# Reading a nanobody interface with the UPF0213 protein C3430_21400

The starting design was a 123-residue nanobody (VHH), modelled against UPF0213 protein C3430_21400 from Gammaproteobacteria.

Target sequence: MTSWYLYLIRTADNMLYTGITTDVERRYKQHQSGKGAKALRGKGELTLAFSAPVGDRSLALRVEYRIKKLTKRQKEQLVAEGEGFAALVSSLQTPALKND

Starting nanobody: EVQLVESGGGLVKPGGSLRLSCAASGFSVNTRVMAWFRQAPGKEREFVSAIKLDGNTYYADSVKGRFTISRDNAKNSLYLQMNSLRAEDTAVYYCAAPRASYGFYRASPEDVWGQGTLVTVSS

Predicted structure:
Amino acid sequence: MTSWYLYLIRTADNMLYTGITTDVERRYKQHQSGKGAKALRGKGELTLAFSAPVGDRSLALRVEYRIKKLTKRQKEQLVAEGEGFAALVSSLQTPALKND
Amino acid sequence: EVQLVESGGGLVKPGGSLRLSCAASGFSVNTRVMAWFRQAPGKEREFVSAIKLDGNTYYADSVKGRFTISRDNAKNSLYLQMNSLRAEDTAVYYCAAPRASYGFYRASPEDVWGQGTLVTVSS
């Protein structure tokens, strides 16, 4: 079972980029080398600010969408504290529905 | 293959110093929170210290001011400098790499753990 992770990358101009991946170290190195997201190219030194497991790809996409809507301050709070992340992920999981 | 190997444990007198090392392989120490835990006989494994991805460090109150965590990215290693050692510091010390960058104060079986190195503080 491959778990998807949500991660935040901090740019040299102090912005936070949101992404998902199954291998955070590999994806981070791709971004550092300029082979990753176009949005991160030319942004100077990149650092990994947050990483946490989420679950399957569908859940990770939903979590990514919610995290991308956060303000800079809210993302900084996530980086600093992190404890609310598990609750957010749990709130986005839909229980299995009965057969219709 | 992900591994953590601790070394540097031993017997030391109260007031003495000891430096623990943890060599990591299969991942880079700067892409995860790295932590030290310890377990005394008959007790639960307890948090000692952590260093986050950004380099900020954290310590249990019982070791603050006496222990210093550090990492060396070039050697892919984590260290714990232990000064002013006391009998209550006697424990097996474990290196750990938590799966998440939060909640690292609690030991989790899903984290990456070393085998441990014994520190004995005795007269």
């Amino acid at each position: 079972m491959t778990s998807w992770y949500l991660y935040l990358i901090r740019t040299a101009d102090n912005m936070l980029y949101t992404g998902i991946t199954t291998d955070v170290e590999r994806r981070y190195k791709q971004h550092q080398s300029g082979k990753g997201a176009k949005a991160l190219r030319g942004k100077g030194e990149l650092t990994l600010a947050f990483s946490a497991p989420v679950g399957d790809r569908s859940l990770a996409l939903r979590v990514e969408y919610r995290i991308k809507k956060l303000t800079k301050r809210q993302k900084e709070q996530l980086v600093a504290e992190g404890e609310g992340f598990a609750a957010l992920v749990s709130s986005l999981q839909t229980p299995a529905l009965k057969n219709d | 293959e992900v591994q953590l190997v601790e070394s540097g444990g031993g017997l030391v007198k109260p007031g003495g110093s000891l430096r623990l090392s943890c060599a990591a392989s299969g991942f880079s120490v700067n892409t995860r929170v790295m932590a030290w835990f310890r377990q005394a006989p008959g007790k639960e494994r307890e948090f000692v210290s952590a260093i986050k991805l950004d380099g900020n460090t954290y310590y249990a109150d019982s070791v603050k001011g006496r222990f210093t965590i550090s990492r060396d990215n070039a050697k892919n290693s984590l260290y714990l400098q232990m000064n002013s050692l006391r009998a209550e510091d006697t424990a097996v010390y474990y290196c750990a790499a938590p799966r998440a960058s939060y909640g690292f104060y609690r030991a989790s079986p899903e984290d990456v753990w070393g085998q441990g190195t014994l520190v004995t503080v005795s007269s």

Numbering runs sequentially along each chain and follows no antibody scheme. In CDR1, S28 and T31 met the target helix carrying E25 and Y28. In CDR2, K52 and L53 reached target V79 and L48. CDR3 residues R99 to Y102 lay along the target strand from F50 to P53, with Y102 also reaching toward target F85.

Every structure and change in binding here came from prediction, with nothing measured. Each variant was made from the template, the best design up to that point.

## CDR3 along the target strand

The first swap was R99->E, at an arginine that hydrogen-bonded to target Y5 and rested against target P53. Predicted affinity was essentially unchanged, and the template stayed. Glutamate kept both interactions and also leaned on Y5, suggesting that the site did not require a positive charge.

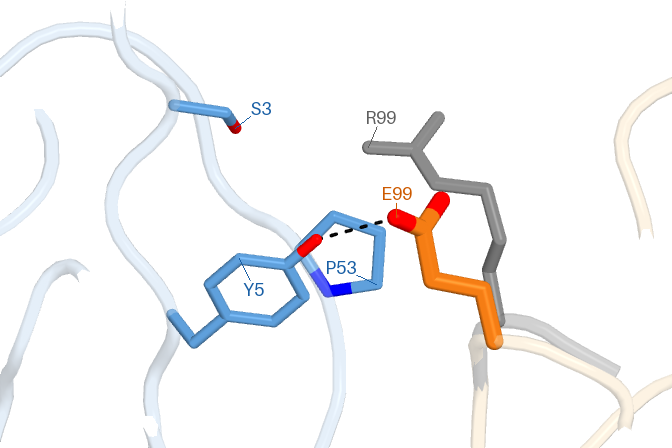
R99->E is shown near target S3, Y5 and P53, with the old side chain gray, the new one orange and target residues blue. These views use one predicted model apiece and draw its polar contacts as dashes; only those that persist from model to model count as bonds in the text.

Y102->A removed a ring that lay against target F50, A52, G82, E83 and F85. The predicted loss was large, and the nanobody could no longer be placed reliably. A methyl group probably could not cover the largely nonpolar patch that tyrosine had occupied.

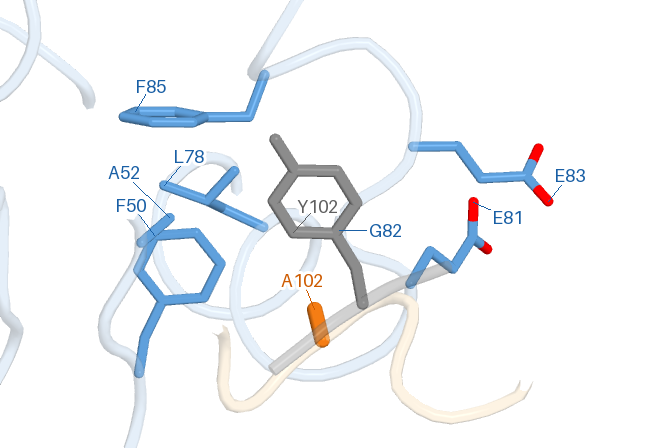
Y102->A is shown among target residues including F50, A52, G82 and F85.

S101->F/Y102->L changed that tyrosine together with its neighbour, whose backbone and hydroxyl both hydrogen-bonded to the backbone of target S51. By the model, this variant was far less likely to bind, and its position was uncertain. Losing either the serine hydroxyl or the tyrosine ring could have been costly, but the pair did not separate them.

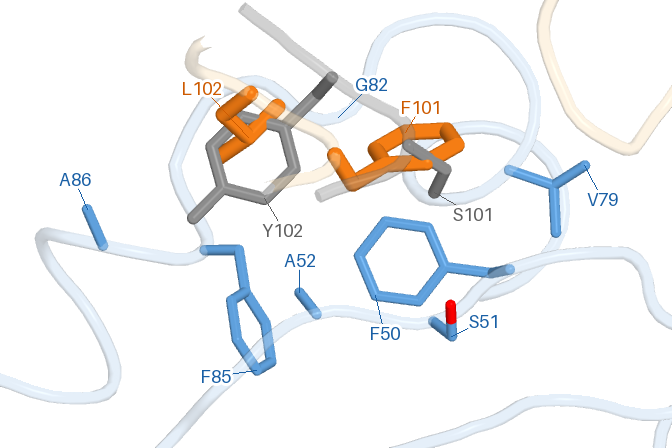
S101->F/Y102->L is shown beside target F50, S51, A52 and F85.

R99->Y put a ring where arginine met target Y5 and P53. Predicted affinity decreased. The tyrosine lost the hydrogen bond and only grazed target Y5, S51, A52 and P53, perhaps because its rigid ring could not aim a polar group at Y5.

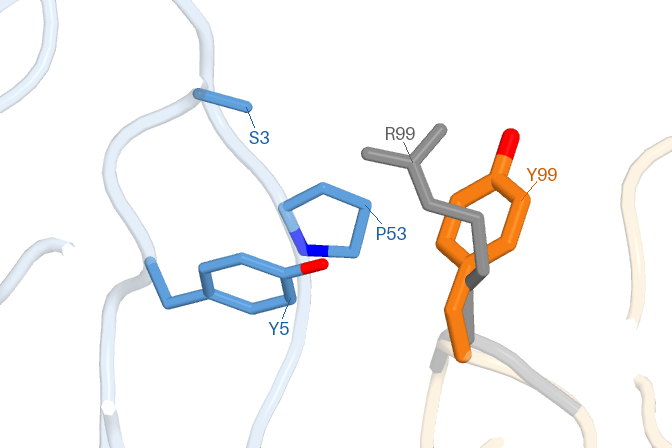
R99->Y is shown near target S3, Y5 and P53.

S28->H/Y102->N replaced a CDR1 serine hydrogen-bonded to target E25, along with the ring against target F50 and F85. A large predicted loss followed, with no dependable model of the complex. Small, polar asparagine seemed a poor match for that patch, although the histidine may also have contributed.

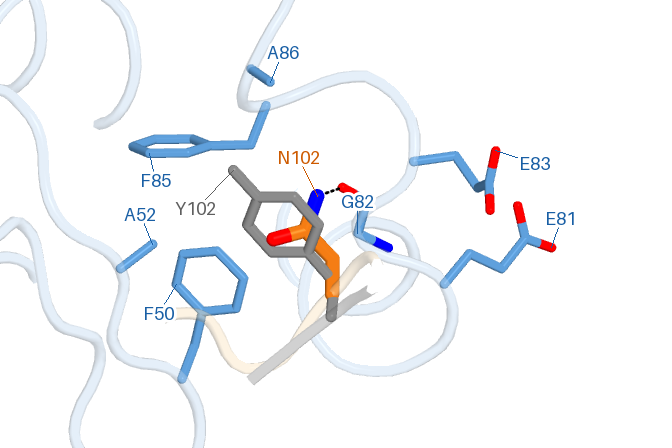
The Y102->N swap is shown near target F50, A52, G82 and F85.

## CDR2 and the surrounding loop positions

K52->F replaced a lysine that donated a hydrogen bond to the backbone of target V79. Predicted affinity was much lower, and no trustworthy placement emerged. Phenylalanine cannot donate that bond, and its bulk may also have fitted poorly against the target helix.

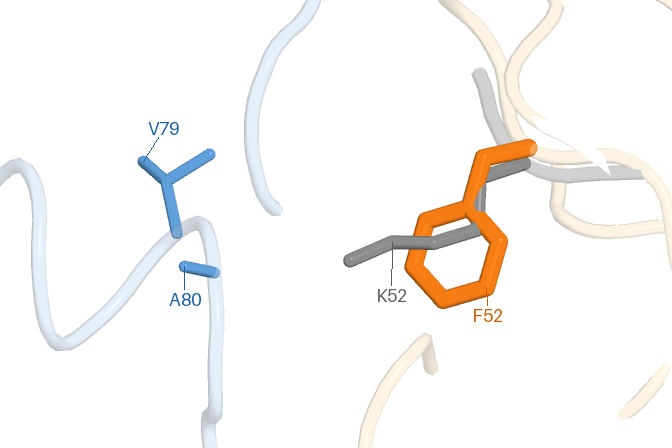
K52->F is laid onto the template's pose, beside target V79 and A80.

R99->N offered target Y5 and P53 a short, neutral amide in place of arginine. Predicted affinity held roughly level, so the template kept arginine. Asparagine preserved both the hydrogen bond and the P53 contact, implying that neither needed a long side chain.

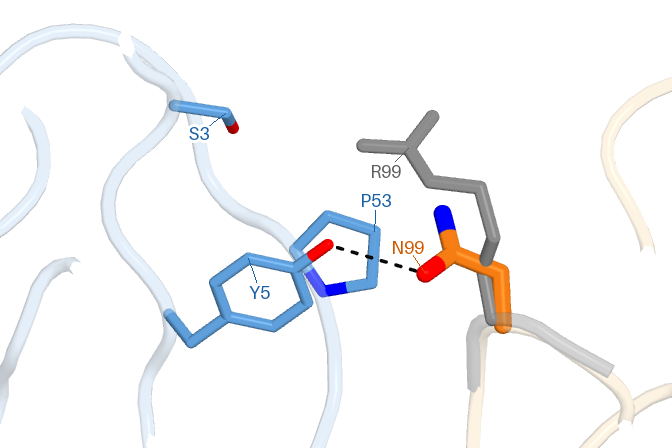
R99->N is shown near target S3, Y5 and P53.

V29->I/Y105->R changed residues in CDR1 and CDR3 that had no consistent contact with the target. Predicted affinity increased, and both swaps entered the template. Neither new residue made a lasting contact either, so the contacts did not explain the gain. Arginine might have been attracted to nearby target E81, or isoleucine might have steadied CDR1, but neither swap was tested alone.

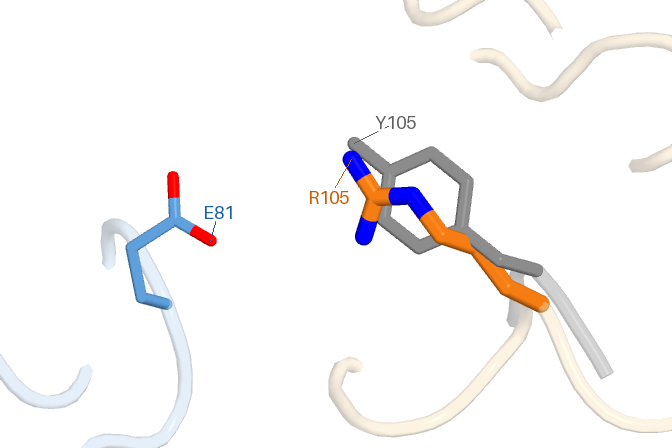
The Y105->R swap is shown near target E81.

Y58->H altered a CDR2 residue that only brushed target A80. The model found little change in affinity, and the swap was not kept. Histidine made no regular contact, suggesting that this peripheral position contributed little.

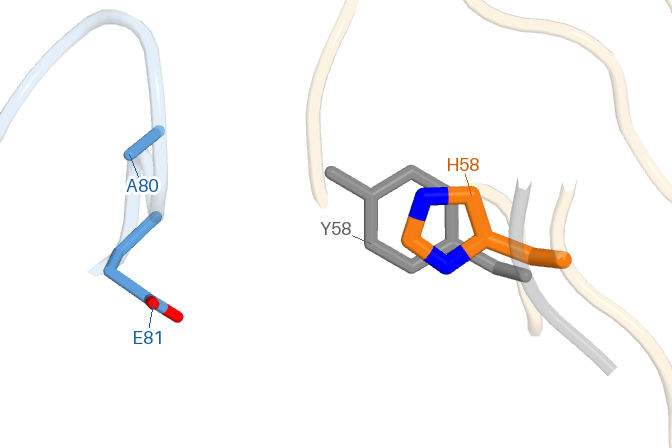
Y58->H is shown beside target A80 and E81.

L53->V/S101->H shortened the leucine against target L48 and replaced the serine that bonded to target S51 and now also touched F50. Predicted affinity dropped sharply, leaving the binding arrangement unresolved. Valine may have fallen short of L48, or histidine may have crowded the closely paired backbones.

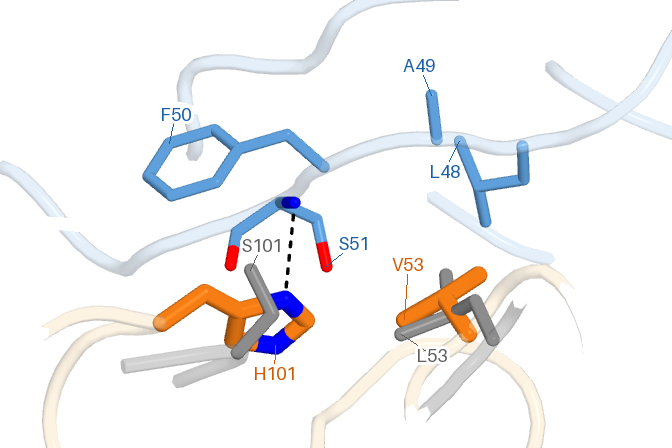
L53->V/S101->H is shown along target L48, A49, F50 and S51.

F27->H/R105->L changed a CDR1 phenylalanine that skimmed target E25 and the recently added arginine, which had no steady partner. The pair was expected to hurt greatly, and gave no reliable complex. Such sparse contacts did not account for the loss. F27 may have supported its loop, or the charge of R105 may have mattered at a distance.

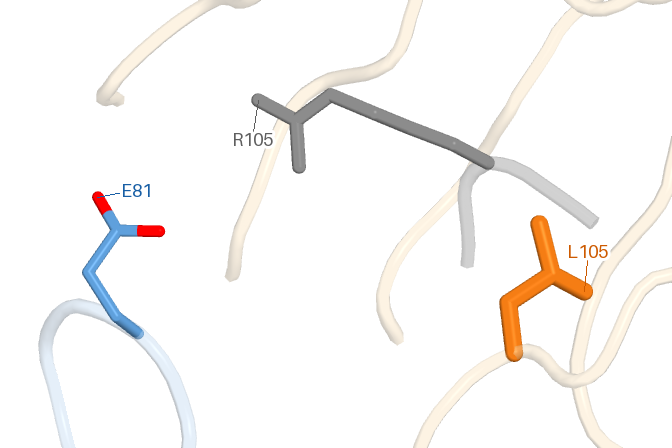
The R105->L swap is laid onto the template's pose, near target E81.

R99->D placed aspartate where arginine still met target Y5 and P53. The predicted loss was large, and the model could not settle on a pose. Because glutamate and asparagine had been tolerated, neither charge nor shortness alone explained it. A negative charge held close to the backbone may have been the difficulty, though the template had also changed since those variants.

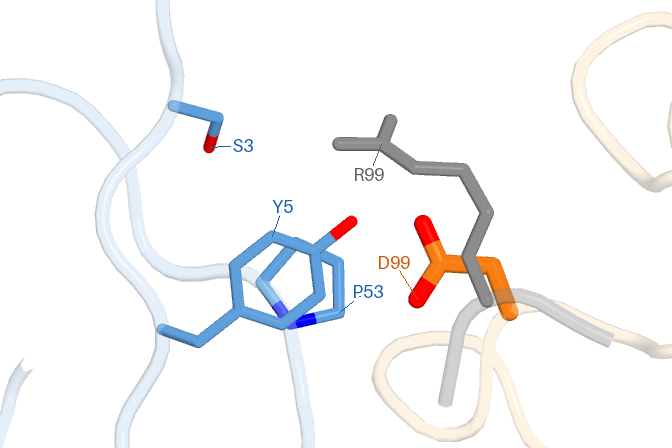
R99->D is laid onto the template's pose, near target S3, Y5 and P53.

## The aromatic patch and the helix facing CDR1

R99->S/Y102->A trimmed both the arginine at target Y5 and P53 and the tyrosine covering target F50, A52, G82, F85 and A86. Predicted affinity was far lower, with no credible placement. Y102->A alone had done comparable damage earlier, so little could be learned about the serine.

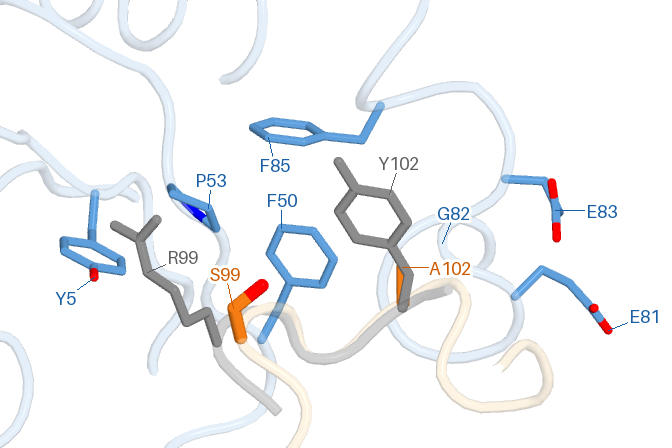
R99->S/Y102->A is shown with target residues including Y5, F50, P53 and F85.

T31->Q lengthened a CDR1 residue nestled against target E25, Y28 and L48. The variant was less likely to bind, by the model. Glutamine kept E25 and Y28 but lost L48, and binder R99 lost its hydrogen bond to target Y5. Compact, branched threonine probably let the loops sit more snugly.

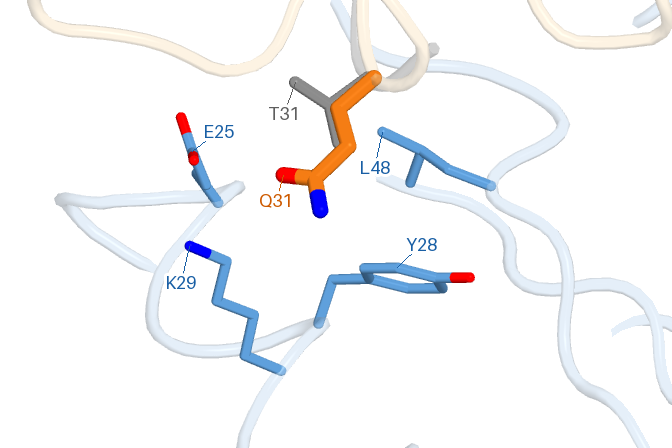
T31->Q is shown among target E25, Y28, K29 and L48.

Y102->L, this time alone, exchanged the ring against target F50 and F85 for a branched aliphatic side chain. Predicted affinity decreased steeply, and the complex was poorly defined. Hydrophobicity alone was apparently insufficient, pointing to a role for tyrosine's flat shape, reach or hydroxyl.

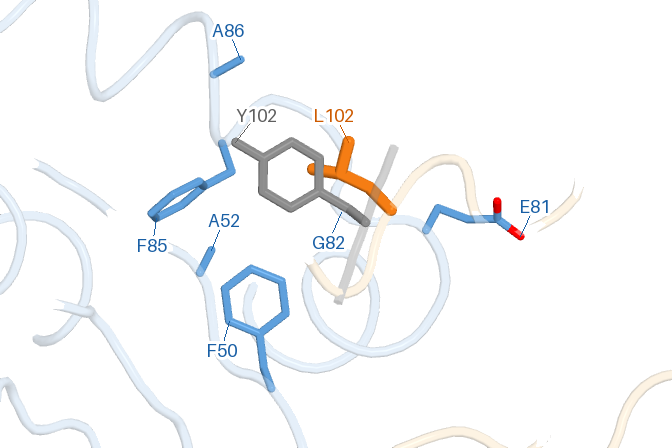
Y102->L is shown near target F50, A52, G82 and F85.

## CDR2 and the strand it shares with the other loops

T57->P changed a CDR2 residue with no persistent target contact. The result was a predicted gain, and proline joined the template. It also stayed clear of the target, while binder S28 gained a hydrogen bond to target K29 and binder K52 lost its bond to target V79. Proline restricts the backbone, so it may have acted through loop shape. The K52 bond was apparently dispensable here, hinting that K52->F had cost more than that bond alone.

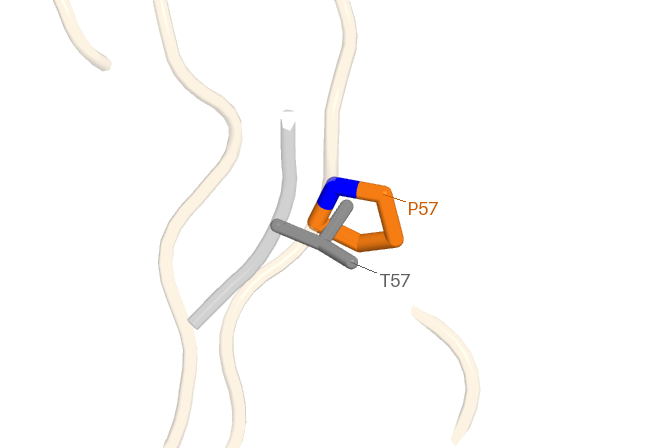
T57->P is shown with no target residue close enough to be drawn.

L53->M replaced a leucine that by now lay across target L48, A49 and F50. Predicted affinity was higher, and methionine was carried forward. It touched the same residues, but binder K52 regained its bond to target V79 and binder R105 formed a salt bridge with target E81. The flexible, unbranched chain may have kept the nonpolar contact while letting neighbouring groups settle closer.

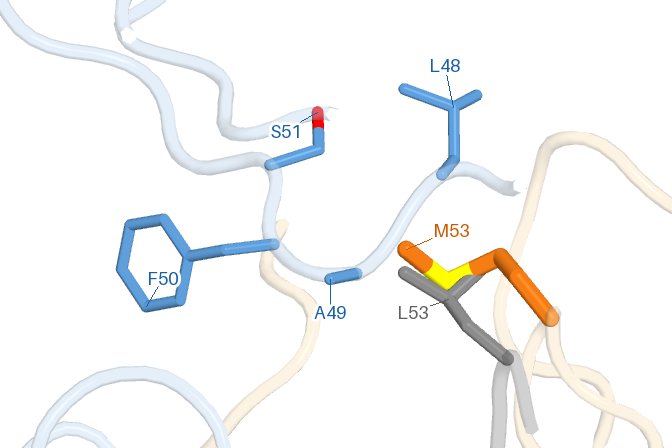
L53->M is shown along target L48, A49, F50 and S51.

Y102->N, now on its own, replaced the ring spanning target F50, A52, E81, G82 and F85. Predicted affinity decreased. Asparagine still touched F50 and G82 and hydrogen-bonded to the G82 backbone, but gave up the other contacts. The new bond apparently did not repay the lost coverage.

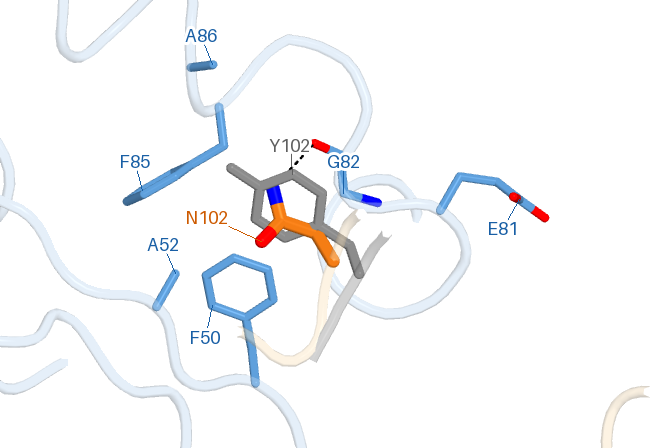
Y102->N is shown among target F50, A52, E81, G82, F85 and A86.

T31->F/M53->T enlarged the threonine that bonded to target E25 and touched Y28 and L48, while shrinking the methionine across target L48 to F50. The model predicted a large loss. Phenylalanine added contact with target K29 but lost the E25 hydrogen bond, and the new threonine reached only L48, bonding to its backbone. Binder S28 lost its side-chain bonds to target E25 and K29, and binder Y102 lost touch with target E81. Crowding at the helix and thinner coverage of the strand could both have contributed.

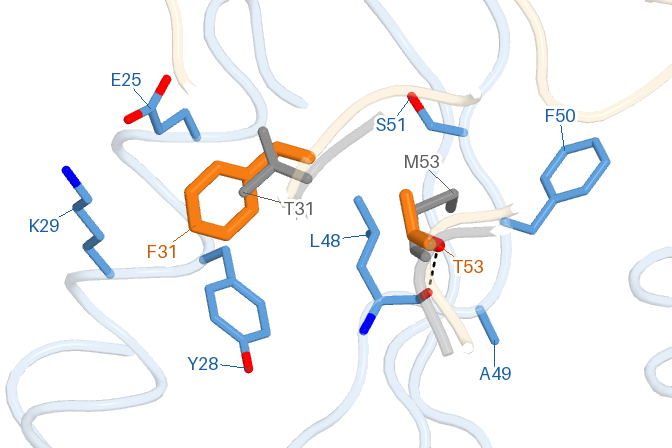
T31->F/M53->T is shown with target E25, Y28, K29 and L48 through S51.

## The interface as a whole

The best design carried V29->I/L53->M/T57->P/Y105->R. Its predicted affinity was far higher than that of the start, and its interface was modelled with confidence.

Final nanobody: EVQLVESGGGLVKPGGSLRLSCAASGFSINTRVMAWFRQAPGKEREFVSAIKMDGNPYYADSVKGRFTISRDNAKNSLYLQMNSLRAEDTAVYYCAAPRASYGFRRASPEDVWGQGTLVTVSS

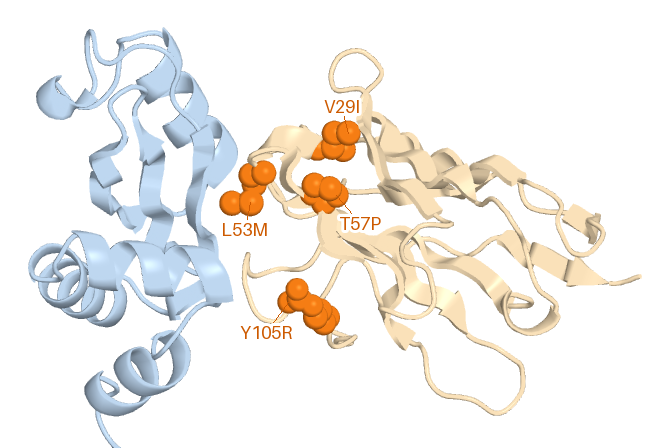
The final complex is shown with the target pale blue, the nanobody pale orange and the side chains that differ from the start as orange spheres.

The predictions favored a binder that covered the target strand from L48 to P53 and made polar contacts with the flanking helices. The clearest preference was for tyrosine at binder position 102, against target F50 and F85, where alanine, leucine and asparagine each brought a predicted loss. Methionine was preferred to leucine at 53, compact threonine to glutamine at 31, and lysine to phenylalanine at 52. Binder S101 and S28 supplied hydrogen bonds to the target strand and the E25 helix, though both were only ever changed alongside other residues.

Away from that core, the predictions favored proline at binder position 57 and the pairing of I29 with R105, whose charge eventually met target E81. Position 99 accepted arginine, glutamate or asparagine, while tyrosine and especially aspartate were expected to hurt. More tentatively, since the evidence came from paired swaps, the predictions argued against bulky rings at binder positions 31 and 101 and against short side chains at 53.